Mutations in an antibody Fv against a DUF306 domain-containing protein

The target is a DUF306 domain-containing protein from Algibacter, possibly a single domain of it. Its residues appear without a prefix: MKILSTLLFAMLVITSCGNKPNAEKLSGEFHIISLDQNSELPKNLTITFDAETKKISGFSGCNNFFGSFTVTDGVLQFGQMGSTRKMCAGDANKIETEMLQMLSKVNTFSFENDTLNLKVDDAILLKAKK

The starting Fv has a heavy chain (H:) and a light chain (L:), each numbered sequentially: VH: QVQLQESGPGLVAPSQSLSITCTVSGFSLTSYIVNWVRQPPGKGLEWLGMIDAYGITHYNSALKSRLSISKDNSKSQVFLKMNSLHTDDTARYYCAREDDSAMDYWGQGTTLTVSS VL: DIVLTQSPASLSASVGETVTITCRASGNIFNLVAWYQQKQGKSPQLLVYYADNLEDGVPSRFSGSGSGTQYSLKINSLQPEDFGSYYCQHAVTDPFTFGGGTKLEIK

Predicted starting complex, target first:
């Protein structure tokens, strides 16, 4: 009986199963810490993932926004979004437009420790943390 | 005190154009969204469109080809224009201020009758 | 387009009764729902915004509730002045459609 061959097959199977981003961590409220390379942001920008319903919600600088997300084979996509329609002073509506535009481009994600990177291909569009 | 008041022609022939003016007071058109809503006799409310504080417009897709919304901030006036009128356009037409995704103040409305 | 279906279309009730009007959406509207009252021959008036926030000056016998695709307006201890039509409206994406309305009549 060649026990060594069985252990090698088991080890190869284990190592081939673990390369996809952990979609289970897309849950709860994240605070946006950068948009593209801009980290001078209002501190109350958020995105919240509801992993059970696949819904998102958050604050984009002036308004609250709402939508849905899908994760299939490591591909993350946000659906059509709705938002409240307050008119705010200063750059708040501009920041909101930028954040929502970047979310619309997202197609993947990664985690670095507790930092969520929302990405288009290899380019990080948004960083957020709990 | 926030007020909105619509004024329009009352009676118009089919195929003609409608122009209704909403005159507002007690708030600035540079700070609020204004919506247009109509109600045919004995029927429900139908959203027509809106103009935001920046002058950006959104329209009911079923009516978009016939509608135009504009404003003059210095005159505190919002304008609704509708082309190619049908008898089905007979309704009471309202303008309403929007705050936080809801229409908190409404005008009294003006009745349009489209009849030959 | 998101379609709002109100039920019932018509309702008869007596003063002092409690009534509930429902609004079902064809897609998630994320609590972006307003309720309006329209008395005979008058303009609509805002009652509730963001699903459950009562507009200033509206009596506390009115309340809104719901989430996702299903929302309700409840009127406790109905008063003579509450008769009229009620409309829900969503504010998610254009067209910002209304429900078909509910006519509330005195029994």
């Amino acid at each position: 009986m060649k026990i060594l061959s069985t252990l090698l097959f088991a080890m190869l199977v284990i190592t081939s199963c673990g390369n996809k981003p952990n979609a289970e961590k897309l849950s709860g409220e994240f605070h946006i810490i950068s948009l593209d390379q801009n980290s001078e942001l209002p501190k109350n920008l958020t995105i919240t993932f509801d992993a059970e319903t696949k819904k998102i919600s958050g604050f984009s600088g002036c308004n609250n926004f709402f939508g849905s997300f899908t994760v299939t084979d490591g591909v993350l996509q946000f659906g059509q979004m709705g938002s409240t329609r307050k008119m705010c002073a200063g750059d708040a509506n501009k920041i909101e437009t930028e954040m929502l535009q970047m979310l619309s481009k997202v197609n993947t994600f990664s985690f670095e420790n507790d930092t969520l990177n929302l990405k288009v291909d290899d380019a990080i569009l948004l960083k957020a943390k709990k | 005190q926030v007020q909105l008041q619509e004024s329009g022609p009352g009676l118009v022939a089919p195929s003609q154009s409608l122009s209704i003016t909403c005159t507002v007071s007690g708030f600035s058109l540079t700070s609020y969204i204004v919506n247009w809503v109509r109600q045919p006799p004995g029927k429900g409310l139908e959203w027509l469109g809106m103009i935001d504080a920046y002058g950006i417009t959104h329209y009911n897709s079923a009516l978009k080809s016939r509608l135009s919304i504009s404003k003059d901030n210095s005159k505190s006036q919002v304008f609704l224009k509708m082309n190619s009128l049908h008898t089905d356009d007979t309704a009471r037409y309202y303008c309403a201020r929007e705050d936080d995704s809801a229409m908190d103040y409404w005008g009294q409305g003006t009745t349009l009758t489209v009849s030959s | 387009d998101i379609v709002l279906t109100q039920s019932p279309a018509s309702l008869s009730a007596s003063v002092g009764e409690t009534v509930t009007i429902t609004c079902r959406a064809s897609g998630n509207i994320f609590n972006l729902v307003a309720w309006y009252q329209q008395k005979q021959g008058k303009s609509p008036q805002l009652l509730v915004y963001y699903a459950d926030n009562l507009e200033d000056g509206v009596p506390s016998r009115f309340s809104g509730s719901g989430s996702g695709t299903q929302y309700s307006l409840k009127i406790n201890s109905l008063q003579p002045e509450d008769f009229g039509s009620y409309y829900c409206q969503h504010a998610v994406t254009d067209p910002f459609t209304f429900g078909g309305g509910t006519k509330l009549e005195i029994k």

All structures here are computer models, and the binding outcomes drawn from them are predictions, not measurements.

1. What does H:S101A, which removes a hydroxyl from CDR-H3, do to binding? It is predicted to be deleterious. H:S101 hydrogen-bonds to the backbone of R85, in a target loop, and the alanine variant cannot be placed on the target with confidence. A methyl group cannot make a hydrogen bond, which may explain the setback. The starting sequence remains the working design.

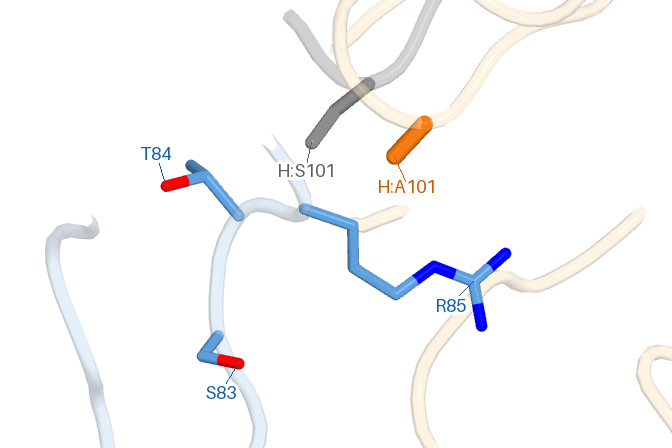
H:S101A is shown with target residues S83, T84 and R85, with the old side chain in gray, the new one in orange and the target in blue. Dashes in these pictures mark polar contacts in a single prediction; a bond that most other predictions lack is treated as absent in the text.

2. How does the design respond to L:F30L, a change from aromatic to aliphatic in CDR-L1? The predicted effect is deleterious, so phenylalanine stays. L:F30 lies against F66 and G67 on a target strand, while the leucine variant has no reliable docked model. Glycine leaves the backbone exposed, and a flat ring probably covers it and the neighboring F66 better than a smaller, branched side chain does.

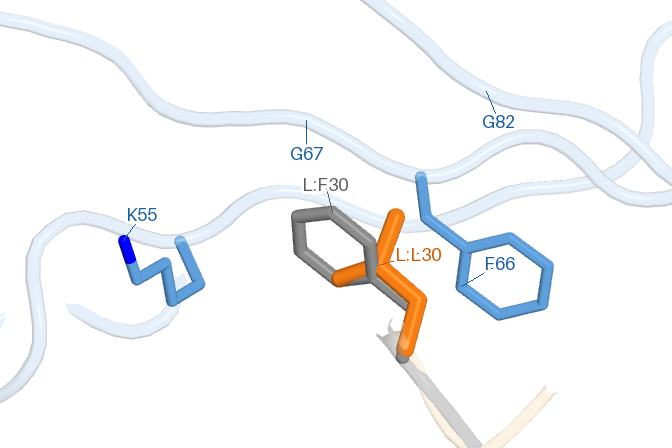
L:F30L is overlaid on the earlier design's pose, near K55, F66, G67 and G82.

3. What happens when H:E98Q and H:D100Q in CDR-H3 are combined with L:F30M? Together they are predicted to be deleterious, and none is kept. In the working design, H:E98 forms a salt bridge with R85, H:D100 rests against K86, and L:F30 covers F66 and G67. The variant's binding geometry is uncertain. Removing negative charge beside basic target residues could be costly, as could losing the ring, but this trial cannot separate the two.

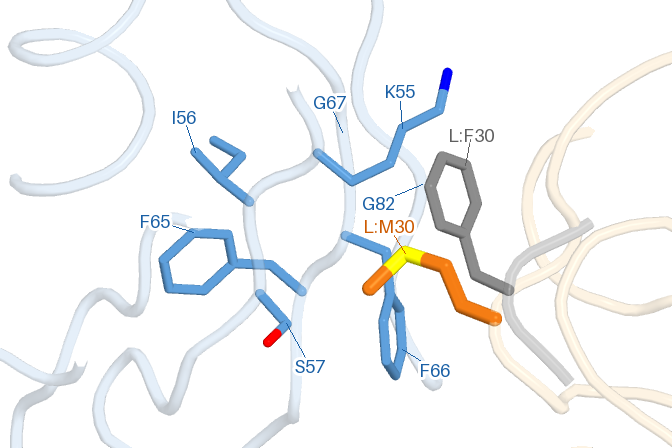
L:F30M is superimposed on the earlier pose, with nearby residues including K55, F66, G67 and G82.

4. Does it matter if L:T93I makes a polar CDR-L3 position hydrophobic? The mutation is predicted to be neutral. Threonine hydrogen-bonds to Q80, and isoleucine leans against the same residue instead. Either the packing makes up for the bond or neither contributes much. The working design keeps threonine.

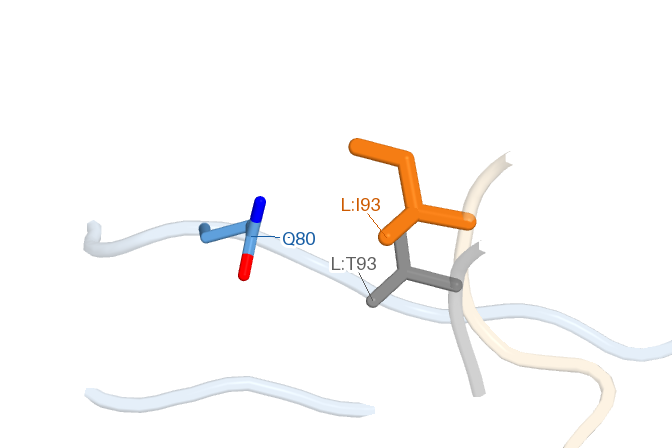
L:T93I is shown beside target Q80.

5. What comes of enlarging the CDR-L1 ring with L:F30W? This is predicted to be beneficial, and it enters the working design. Tryptophan meets F66 and G67 just as phenylalanine does, although nearby L:L32 loses touch with F66. The broader indole may cover the strand more fully, but no new contact partner accounts for the gain.

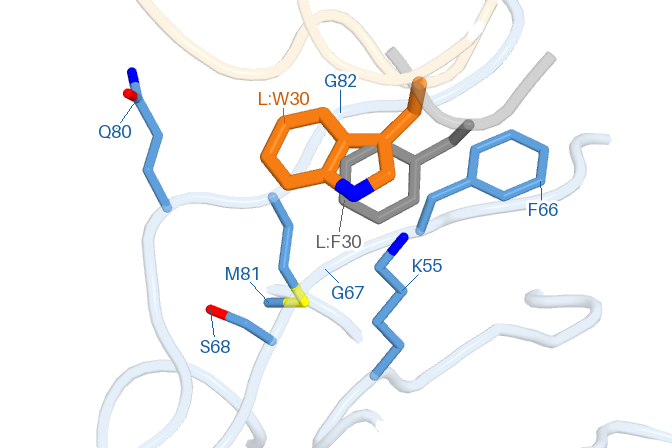
L:F30W is shown among target residues including K55, F66, G67 and M81.

6. How does L:F96I, which takes a ring out of CDR-L3, affect binding? The prediction is neutral, and the mutation is not adopted. Phenylalanine sits against R85, whereas isoleucine only grazes it. Meanwhile H:E98 gains packing with R85 and L:D94 forms a salt bridge to it, so these neighbors may compensate for the missing ring.

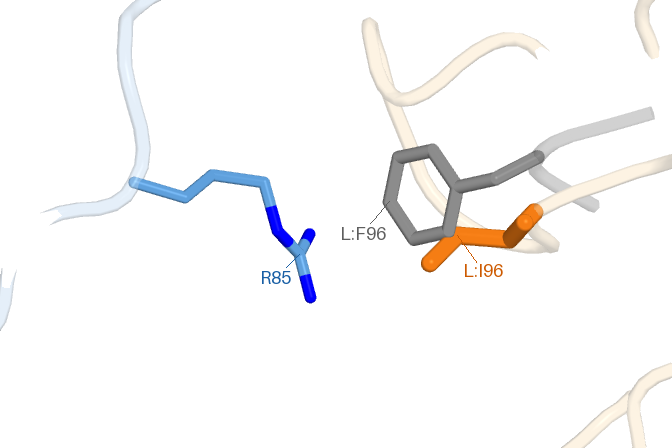
L:F96I is shown next to target R85.

7. What is the effect of H:Y54R in CDR-H2? It is predicted to be strongly deleterious, so tyrosine is retained. H:Y54 nestles against M87 and the helix residue N93, and it hydrogen-bonds to both N93 and the backbone of C88. No dependable pose emerges with arginine. A flexible, charged chain probably cannot reproduce the way tyrosine pairs a rigid packing surface with a well-placed hydroxyl.

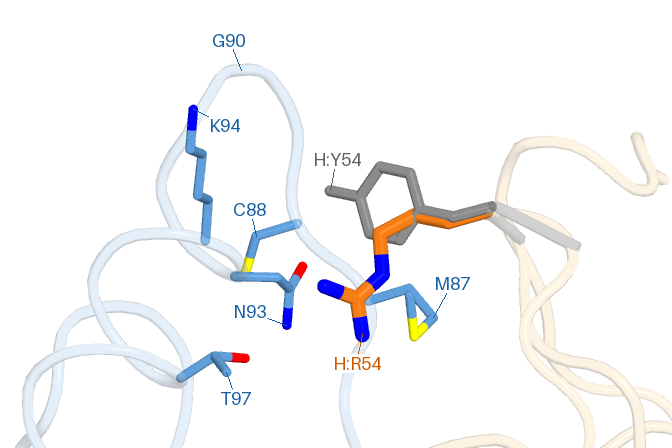
H:Y54R is laid over the earlier pose, near residues including M87, C88, N93 and K94.

8. What follows from H:D52N, which keeps the size of a CDR-H2 side chain but removes its charge? It is predicted to be deleterious and is set aside. Aspartate touches M87, and the asparagine variant cannot be docked reliably. That contact does not explain a preference for an acid. The carboxylate might support the shape of the CDR or complement the basic target loop.

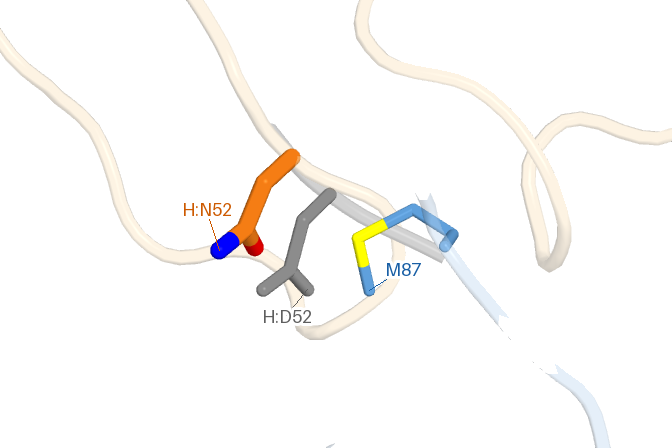
H:D52N is shown beside target M87.

9. How does the design fare with more bulk in CDR-L3, through L:V92F? The predicted effect is beneficial, and the mutation is carried forward. Valine hardly reaches M81 and G82, whereas phenylalanine settles against both, probably filling space that valine leaves open. L:L32 also changes partners, regaining F66 while losing G82, S83 and T84.

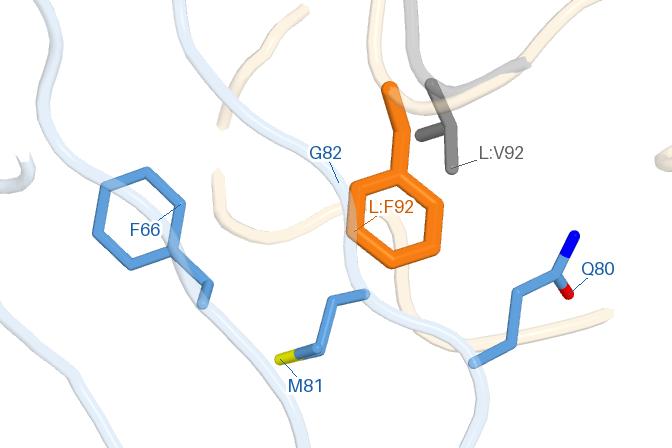
L:V92F is shown with F66, Q80, M81 and G82.

10. What do H:D52T, H:S101F and L:L32N do together? The combination is predicted to be strongly deleterious, leaving the working design unchanged. The original residues touch M87, hydrogen-bond to the R85 backbone and contact F66, respectively, and the variant has no trustworthy pose. Both heavy-chain positions have already proved sensitive in the models, and asparagine seems a poor partner for F66, but no single mutation can be blamed.

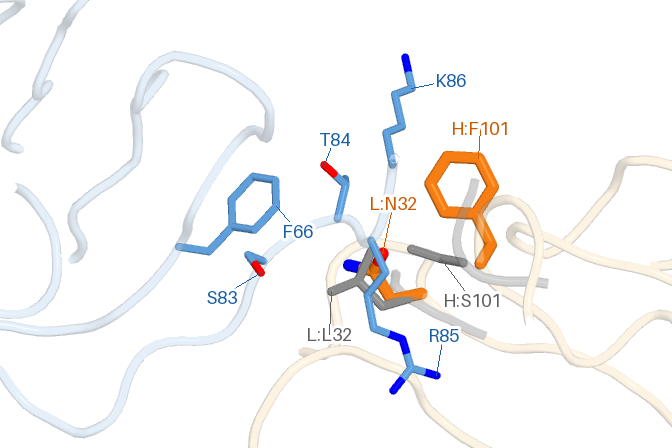
H:S101F and L:L32N are shown with F66, S83, T84, R85 and K86.

11. What results from H:S31D, H:H58S and H:D99P, one mutation in each heavy-chain CDR? The set is predicted to be beneficial, and all three join the working design. H:D31 only brushes M87, as the serine does, and neither residue at H:58 contacts the target steadily. H:P99 skims R85 and K86, where the aspartate has no lasting contact. The clearer changes are elsewhere: H:N35 hydrogen-bonds to R85, H:M50 presses against it, and H:D100 hydrogen-bonds to its backbone. Proline may hold CDR-H3 in a favorable shape, though the gain belongs to the set as a whole.

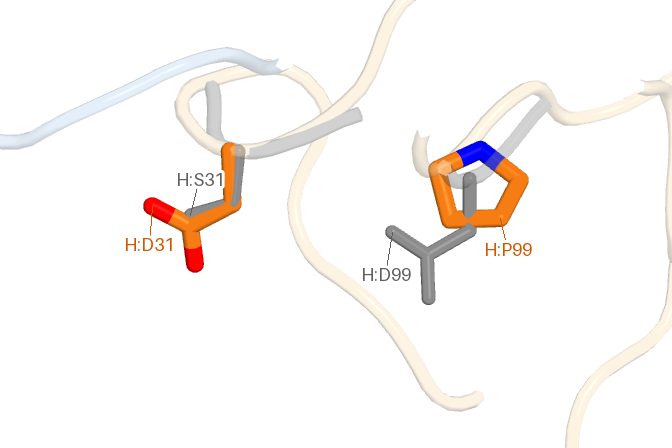
H:D99P and H:S31D are shown with no target residue near enough to be drawn.

12. What does swapping isomers in CDR-H1 with H:I33L do? It is predicted to be deleterious, so isoleucine stays. Both side chains contact R85 and M87. With leucine, however, H:N35 loses its hydrogen bond to R85, H:M50 comes away from R85, and H:D52 comes away from M87. Moving the branch point seems to disturb how the neighbors fit around the target loop.

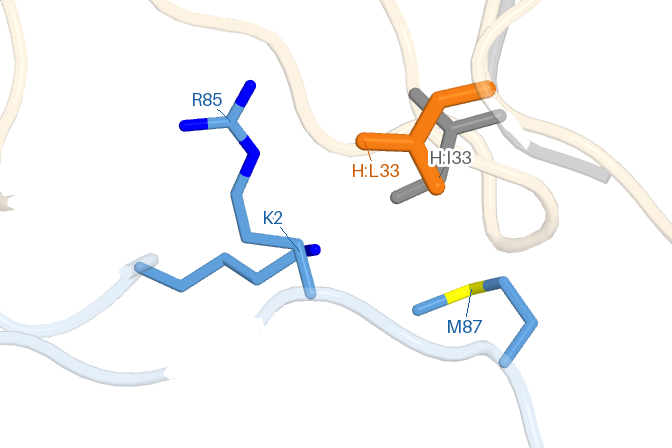
H:I33L is shown with K2, R85 and M87.

13. How does binding change with H:D52F, H:D100Q and L:W30M? This combination is predicted to be strongly deleterious and is discarded. In the working design, H:D52 touches M87, H:D100 bonds to the R85 backbone and lies along K86, and L:W30 covers K55, F66 and G67. The variant's placement is unresolved. As in trial 3, acids and an aromatic ring are lost together, so their separate costs are unknown.

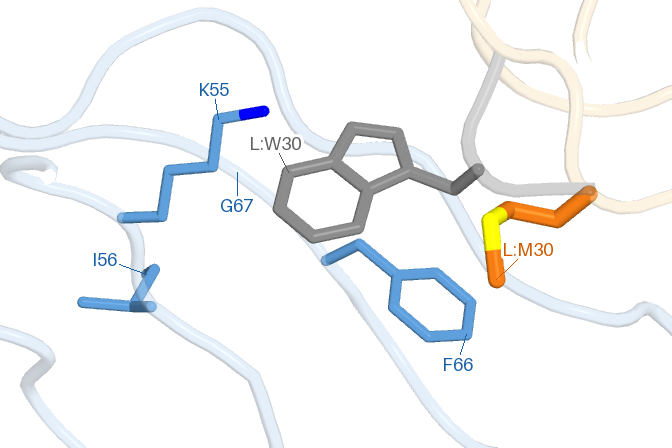
L:W30M is shown with K55, I56, F66 and G67.

14. What happens when L:W30F restores the starting residue in the current background? The reversal is predicted to be neutral, and tryptophan is kept. Both rings contact K55, F66 and G67. The advantage seen in trial 5 may therefore depend on the surrounding sequence, which has since changed. Across these trials, having an aromatic ring here seems to matter more than which ring it is.

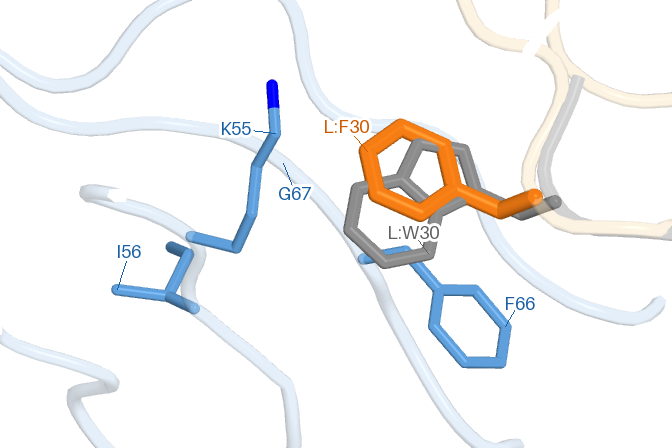
L:W30F is shown with K55, I56, F66 and G67.

15. What is the result of changing CDR-L3 with L:A91L, L:D94N and L:F96L? Jointly they are predicted to be beneficial, and the working design takes all three. L:A91 only just touches S83, whereas leucine reaches R85. At L:94 a hydrogen bond to R85 replaces the salt bridge, and L:L96 preserves the phenylalanine's contact with R85. L:L32 regains S83, while H:N35 and H:M50 lose their R85 contacts. The light chain may now fit the arginine more snugly, but no mutation's share is isolated.

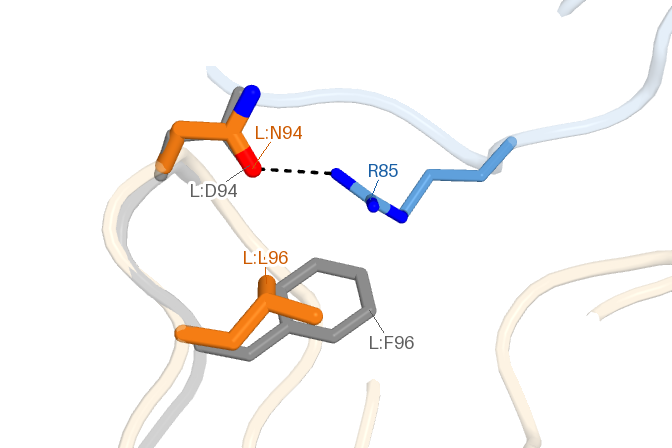
L:D94N and L:F96L are shown around target R85.

The best design overall comes from trial 15 and carries H:S31D, H:H58S, H:D99P, L:F30W, L:A91L, L:V92F, L:D94N and L:F96L. It is predicted to bind far better than the starting Fv, and its interface is modeled with confidence.

Its sequence is: VH: QVQLQESGPGLVAPSQSLSITCTVSGFSLTDYIVNWVRQPPGKGLEWLGMIDAYGITSYNSALKSRLSISKDNSKSQVFLKMNSLHTDDTARYYCAREPDSAMDYWGQGTTLTVSS VL: DIVLTQSPASLSASVGETVTITCRASGNIWNLVAWYQQKQGKSPQLLVYYADNLEDGVPSRFSGSGSGTQYSLKINSLQPEDFGSYYCQHLFTNPLTFGGGTKLEIK

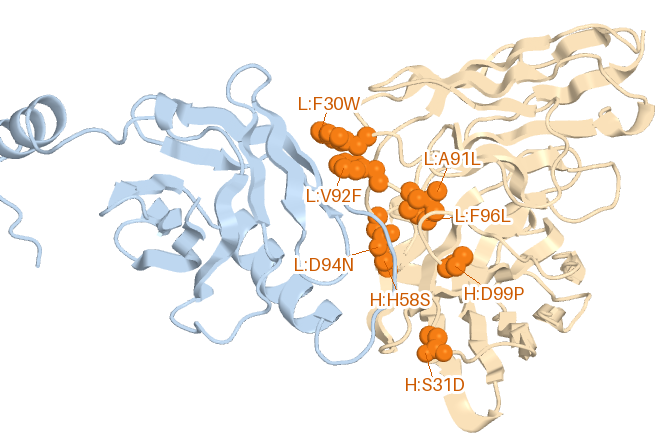
The final complex is shown with the target in pale blue, the binder in pale orange and the side chains that differ from the start as orange spheres.

The predictions favor a binder that surrounds R85 with both hydrophobic and polar groups. H:I33, L:L91 and L:L96 supply packing, H:E98 a salt bridge, and L:N94 a hydrogen bond, while H:D100 and the hydroxyl of H:S101 bond to the backbone. Around M87 and N93, the models prefer aspartate at H:52 and tyrosine at H:54, with the small H:A53 between them. On the light-chain side they favor aromatic rings: tryptophan or phenylalanine at L:30 over F66 and G67, and phenylalanine at L:92 against F66, M81 and G82. L:93 and L:96 appear more tolerant, each accepting isoleucine.

The changes to avoid, by these predictions, are arginine at H:54, loss of the H:S101 hydroxyl or the L:30 ring, and even the conservative swaps H:D52N and H:I33L. Neutralizing H:E98 or H:D100 and making L:32 polar also look risky, although those changes appear only in combinations.